User: Which surface of the PD-(D/E)XK nuclease domain-containing protein from Erysipelotrichales does this minibinder cover?

Target: MYMIFICSYFQNAKDTDFENLYNAFETANEKLFTTTYRNILETLPSSFDLKDENSYHMMVLGLCAWMRNIYEVESNREEGLGRGDIVLIAKRNDIPSYVLEFKYSKEECDLDQLANVAIQQIIYKKYDMKLKDKIIYIGLAHHKKSVKVKWINKD

Starting binder: MEKIFRMKLSEEVAKEIKELLEKMEKKPPRSFFQILLILMQNQPPDFMEDLFLSLSKATGPVEIYFDENNDLIIRVKQ

Reply: It covers a largely hydrophobic patch around the target's Phe18, Phe48 and the helix from Met58 to Trp66, bordered by the charged Asp15, Asp17 and Arg77. The binder's second and third helices supply most contacts. All structures are computed, and every effect reflects a prediction model's interface score, not a measurement.

User: The first trial makes two binder swaps, Phe33→Val and Phe52→Val. The rings lie against the target's Phe18, Met59 and Leu63, and its Met58, Leu61 and Gly62, respectively. What happens?

Reply: Computed binding goes down relative to the parent sequence, the best design so far. Val33 loses the target's Met59, and Val52 keeps only its Leu61. Valine probably leaves hydrophobic space unfilled.

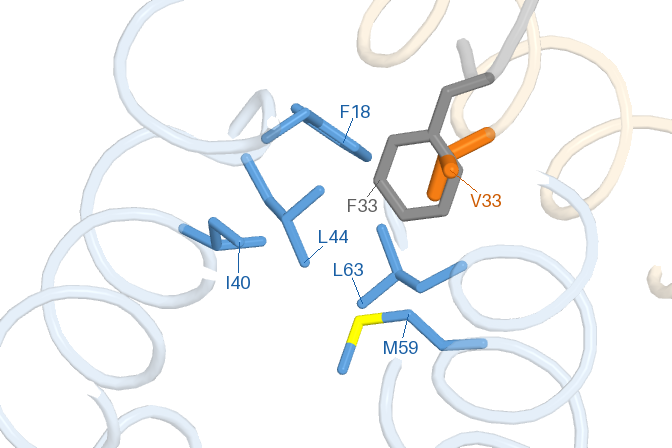
Phe33→Val near target Phe18, Met59 and Leu63, with the old side chain gray, the new orange and target residues blue. Here and below, any dashes link polar atoms that lie close in one sampled model; a bond that most other predictions lack is treated as absent in the text.

User: What about Phe33→Val with Met24→Ile? The methionine touches the target's Phe5.

Reply: This is far inferior by the score. No reliable binding arrangement emerges, so contacts cannot explain it, though both trials remove Phe33.

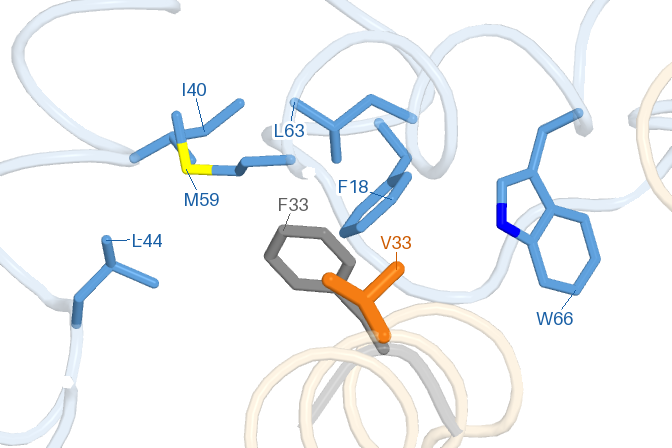
Phe33→Val near target Phe18, Leu63 and Trp66.

User: And Met48→Phe with Lys57→Arg, which graze the target's Met58 and Arg68 respectively?

Reply: Computed binding goes down. Phe48 settles against the target's Met58 and Arg57 brushes its Val73, which leaves the drop unexplained.

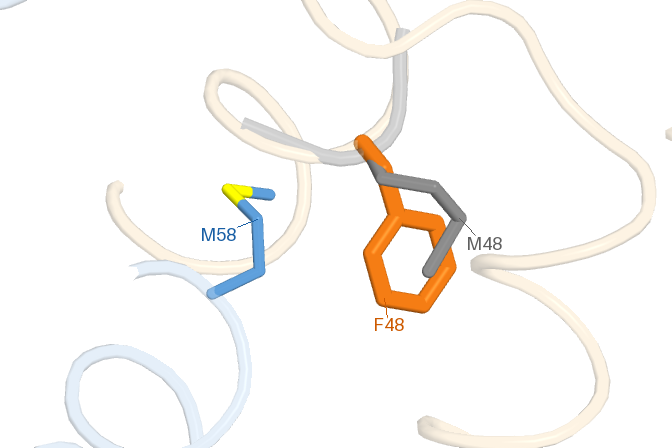
Met48→Phe beside target Met58.

User: Next are Glu16→Lys and Glu49→Gln. Glu16 brushes the target's Ser47, while Glu49 forms salt bridges with its Arg77 and Arg83 and a hydrogen bond with its Ser75.

Reply: Computed binding holds about level, so the parent sequence stays. Lys16 has no stable contact. Gln49 hydrogen-bonds to the target's Arg77, suggesting a neutral polar group can replace the charge.

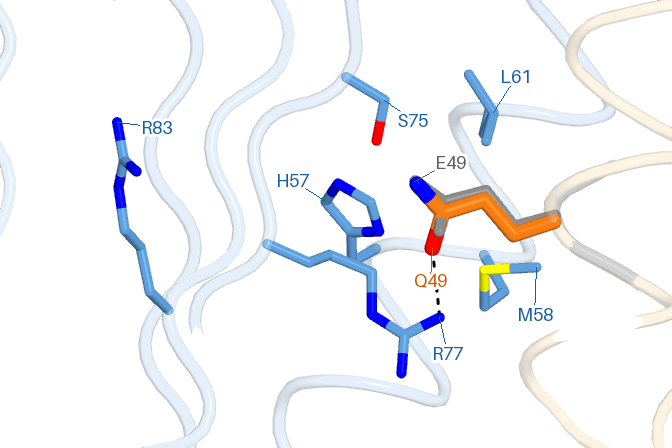
Glu49→Gln near target Ser75, Arg77 and Arg83.

User: How do Met40→Leu and Phe52→Trp fare? Met40 rests on the target's Phe48 and Met58, and Phe52 shares that Met58.

Reply: The pair is inferior by the score. Leu40 keeps both partners and Trp52 adds the target's Met59. The larger ring may fit awkwardly, but the contacts show no clear cause.

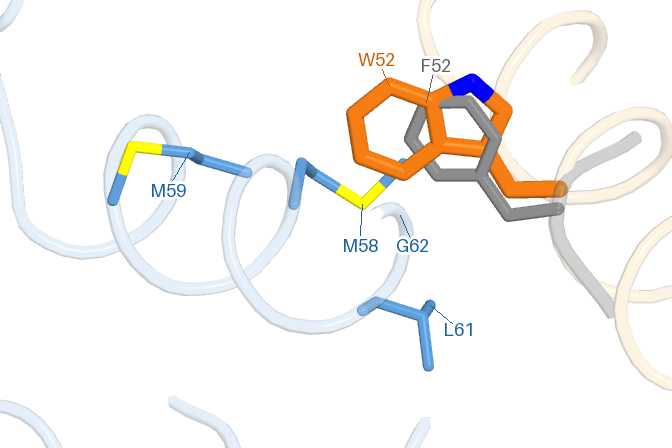
Phe52→Trp near target Met58, Met59, Leu61 and Gly62.

User: What of Glu16→His, beside the target's Ser47, and Phe32→Leu, against its Trp66?

Reply: The score is essentially unchanged. His16 finds no lasting partner, and Leu32 touches the target's Phe10 instead, so a smaller hydrophobic residue seems sufficient there.

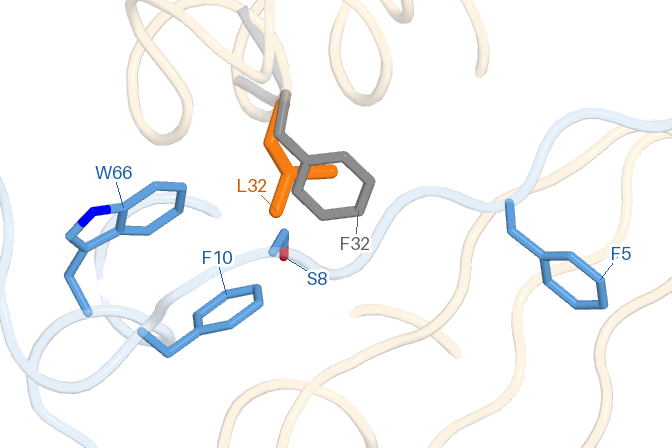
Phe32→Leu near target Phe10 and Trp66.

User: Then Phe33→Tyr and Leu37→Lys? Leu37 meets the target's Phe48 and Met59, and Phe33 also touches that Met59.

Reply: Computed binding goes down sharply, with no dependable placement of the binder. Burying a hydroxyl or a charge among hydrophobic residues is plausibly costly, and either could be responsible.

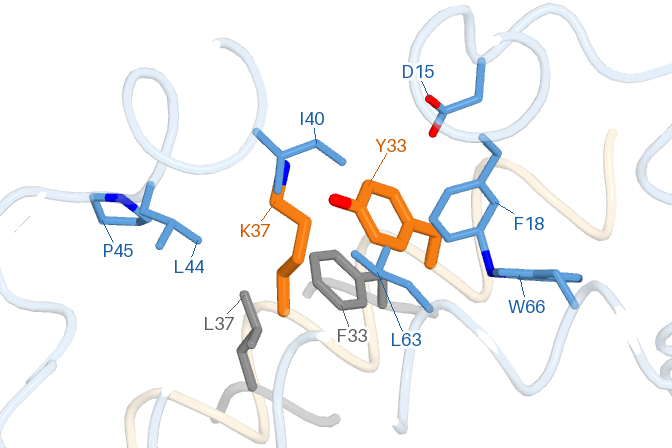
Phe33→Tyr and Leu37→Lys near target Phe18, Pro45 and Leu63.

User: Now Glu49→Asp, at the target's Ser75, Arg77 and Arg83, with Ala58→Ile, whose backbone hydrogen-bonds to its Arg68.

Reply: This trial is inferior by the score. Ile58 preserves the backbone bond, but Asp49 merely touches the target's Arg77. Aspartate may be too short to maintain the polar links.

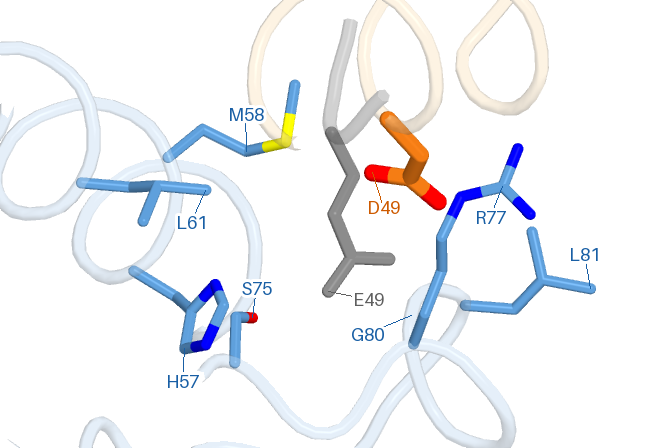
Glu49→Asp near target Ser75 and Arg77.

User: What about Met40→Val, on the target's Phe48 and Met58, with Ser56→Ile, on its Val73?

Reply: Computed binding goes up, and this becomes the parent sequence. Val40 retains both partners. Ile56 touches the target's Cys64, Ala65 and Val73, and its backbone hydrogen-bonds to the target's Arg68. Isoleucine likely covers nonpolar surface that serine leaves open, though neither swap is tested alone.

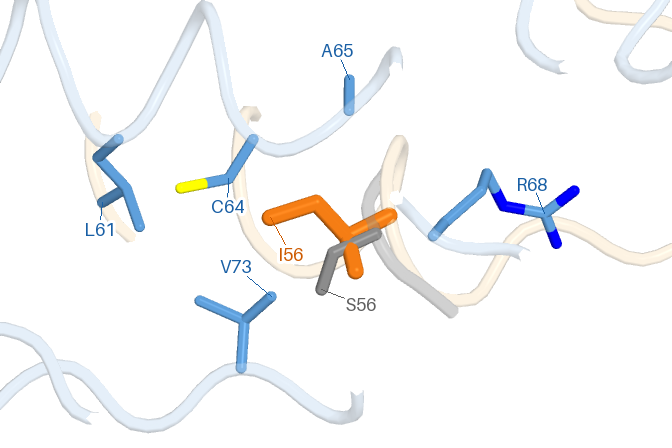
Ser56→Ile near target Cys64, Ala65, Arg68 and Val73.

User: And Val40→Ile with Ile56→Ser, starting from those same contacts?

Reply: The result is inferior by the score. Ile40 keeps its partners, while Ser56 retains only the target's Val73. That supports a role for Ile56, although position 40 changes too.

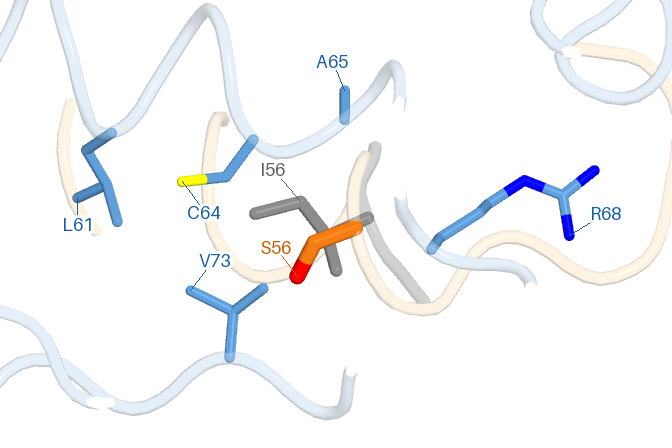
Ile56→Ser near target Cys64, Ala65 and Val73.

User: Next come Pro29→Ile and Pro45→Ser. Pro29 touches the target's Asp15, Phe18 and Trp66, and the binder's Pro45 skims its Asn54 and Met58.

Reply: Computed binding goes down. Ile29 adds the target's Ala13 and Ser45 remains marginal, while the binder's Phe33 loses the target's Trp66. Both prolines sit near helix starts, where their rigidity may help.

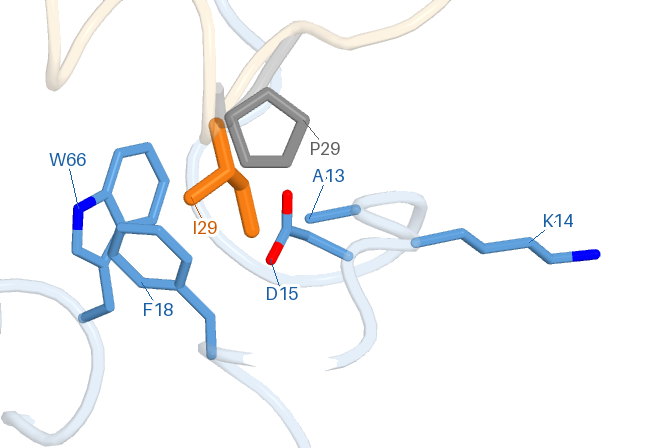
Pro29→Ile near target Ala13, Asp15, Phe18 and Trp66.

User: How about Gln41→Pro and Phe52→Ala? Gln41 touches the target's Phe48 and hydrogen-bonds to its Asp49 backbone, and Phe52 covers its Met58, Leu61 and Gly62.

Reply: By the score, this is inferior. Pro41 loses the hydrogen bond, which proline cannot donate, and Ala52 reaches only the target's Leu61. Either loss could matter.

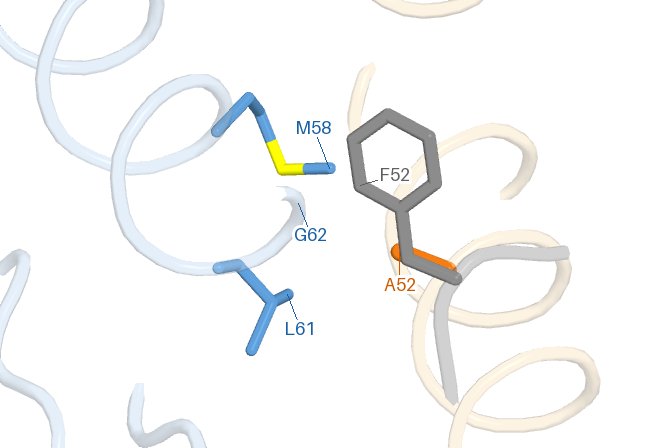
Phe52→Ala near target Met58, Leu61 and Gly62.

User: What about Glu22→Leu, against the target's Met1, and Glu63→Leu, lightly touching its Tyr2, Met3 and Ile4?

Reply: Computed binding scarcely moves. Leu22 keeps the target's Met1 and Leu63 leans on its Ile4, so extra hydrophobicity at this edge appears to offer little.

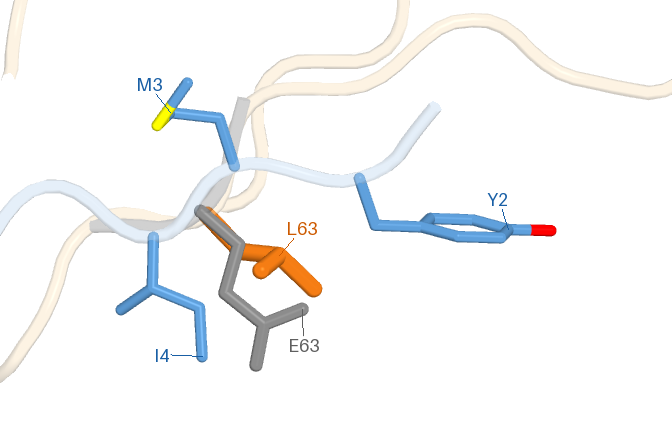
Glu63→Leu near target Tyr2, Met3 and Ile4.

User: And Gln34→Asn with Gln41→Asn? Gln34 contacts the target's Pro45, and Gln41 its Phe48 and Asp49.

Reply: This pair is superior by the score, giving a new parent sequence. Both keep those contacts, but Asn41 hydrogen-bonds to the target's Ser47 backbone instead of Asp49. The binder's Arg30 also gains the target's Phe18, and Phe33 gains its Gly62. Shorter amides may seat the helix better, though the credit cannot be divided.

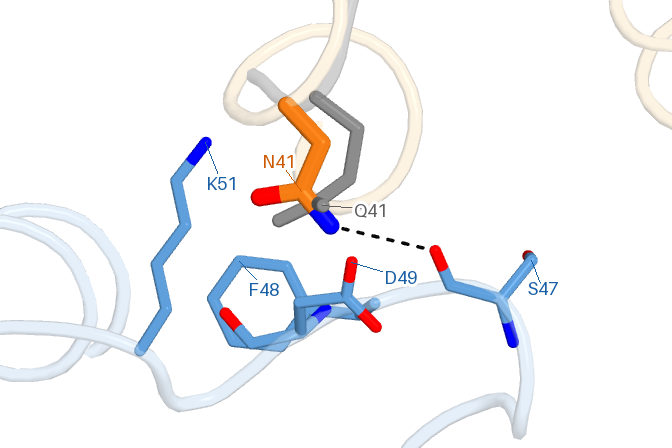
Gln41→Asn near target Ser47, Phe48 and Asp49.

User: Now Leu53→Tyr and Glu68→Ile. Leu53 brushes the target's Leu61, Val73 and Ser75, and Glu68 has no regular partner.

Reply: Computed binding goes down. Ile68 stays unengaged. Tyr53 hydrogen-bonds to the target's Ser75 backbone, but the binder's Glu49 loses its bond to that serine, perhaps because the neighborhood shifts.

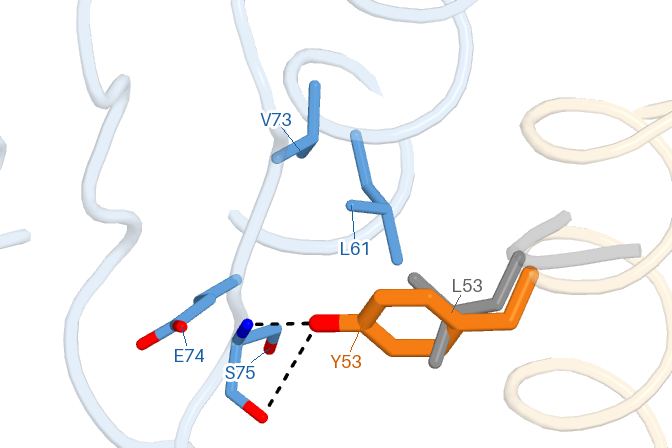
Leu53→Tyr near target Leu61, Val73 and Ser75.

User: What of Arg30→Lys and Glu49→His? Arg30 forms salt bridges with the target's Asp15 and Asp17, and Glu49 bonds to its Ser75 and Arg77.

Reply: The score stays about the same. Lys30 makes only faint contacts, while His49 hydrogen-bonds to the target's Ser75 and touches its Met58 and Arg77. These salt bridges seem dispensable, unless the swaps offset each other.

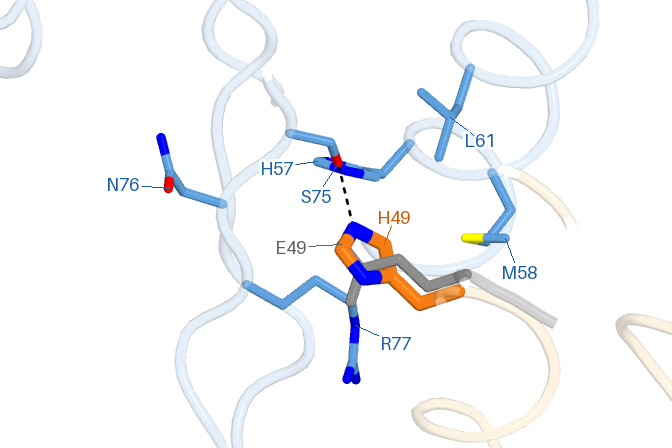
Glu49→His near target Met58, Ser75 and Arg77.

User: And Leu53→Ala, at its light contact with the target's Leu61, Val73 and Ser75, plus Glu68→Asp, which starts without one?

Reply: The design is inferior by the score. Neither new residue holds a contact, and the binder's Glu49 again loses its bond to the target's Ser75. Leucine may be the size that supports this region, though both trials also alter position 68.

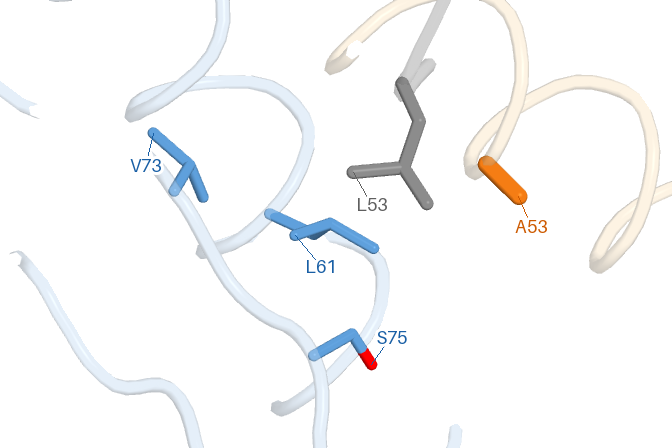
Leu53→Ala near target Leu61, Val73 and Ser75.

User: Then Glu16→Thr and Glu22→Thr? Glu16 now hydrogen-bonds to the target's Ser47, and Glu22 grazes its Met1.

Reply: Computed binding is about unchanged. Thr16 drops the bond and Thr22 stays peripheral, suggesting neither glutamate contributes much.

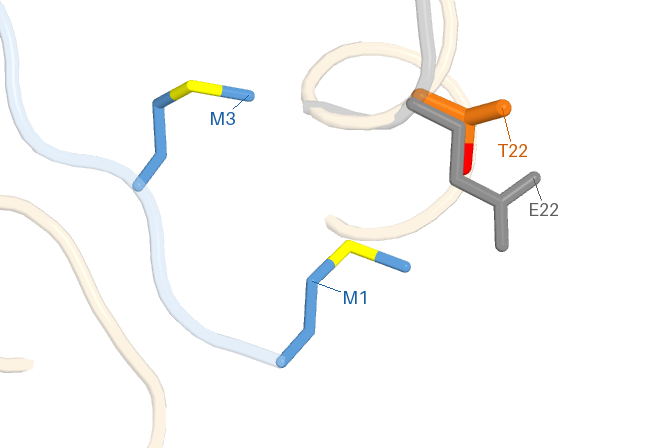
Glu22→Thr near target Met1 and Met3.

User: What about Phe33→Ile and Leu55→Gly? Phe33 lies among the target's Phe18, Gly62, Leu63 and Trp66, and Leu55 skims its Phe10 and Arg68.

Reply: Computed binding goes down a long way. Ile33 keeps only the target's Gly62, and Gly55 just brushes its Arg68. Losing the ring probably empties the hydrophobic site, and glycine may also loosen the third helix.

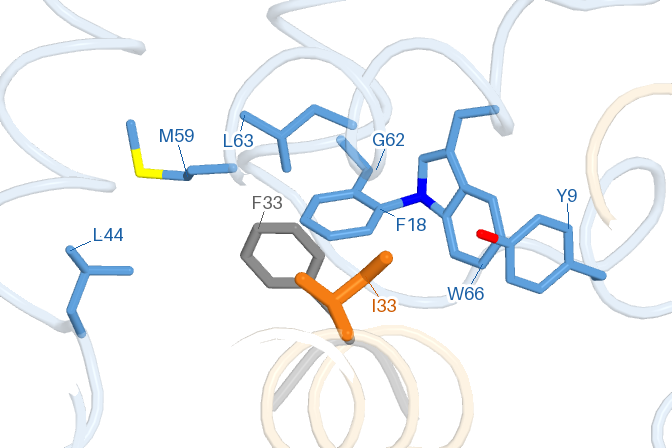
Phe33→Ile near target Phe18, Gly62, Leu63 and Trp66.

User: Which design is best overall?

Reply: The one carrying Gln34→Asn, Met40→Val, Gln41→Asn and Ser56→Ile. It is far superior to the start by the score, with a confidently predicted interface.

Final binder: MEKIFRMKLSEEVAKEIKELLEKMEKKPPRSFFNILLILVNNQPPDFMEDLFLSLIKATGPVEIYFDENNDLIIRVKQ

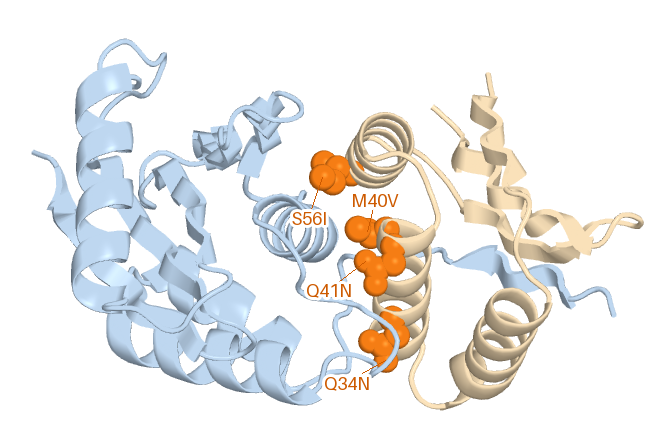
The final complex, with the target pale blue, the binder pale orange and changed side chains as orange spheres.

User: So what does this target want?

Reply: The predictions favor a hydrophobic center, with the caveat that every swap comes in a pair. That means the binder's Phe33 against the target's Phe18, Leu63 and Trp66, and Phe52 against its Met58, Leu61 and Gly62. Leu37 and a compact Val40 cover the target's Phe48, and Ile56 covers its Cys64, Ala65 and Val73.

Around that center, they favor short amides at binder positions 34 and 41, and a polar residue at 49 long enough to hydrogen-bond with the target's Ser75 or Arg77. Positions 16, 22, 32 and 63 appear tolerant. They disfavor replacing Phe33 or Phe52, adding charge to the hydrophobic patch, resizing Leu53 and removing the prolines at 29 and 45.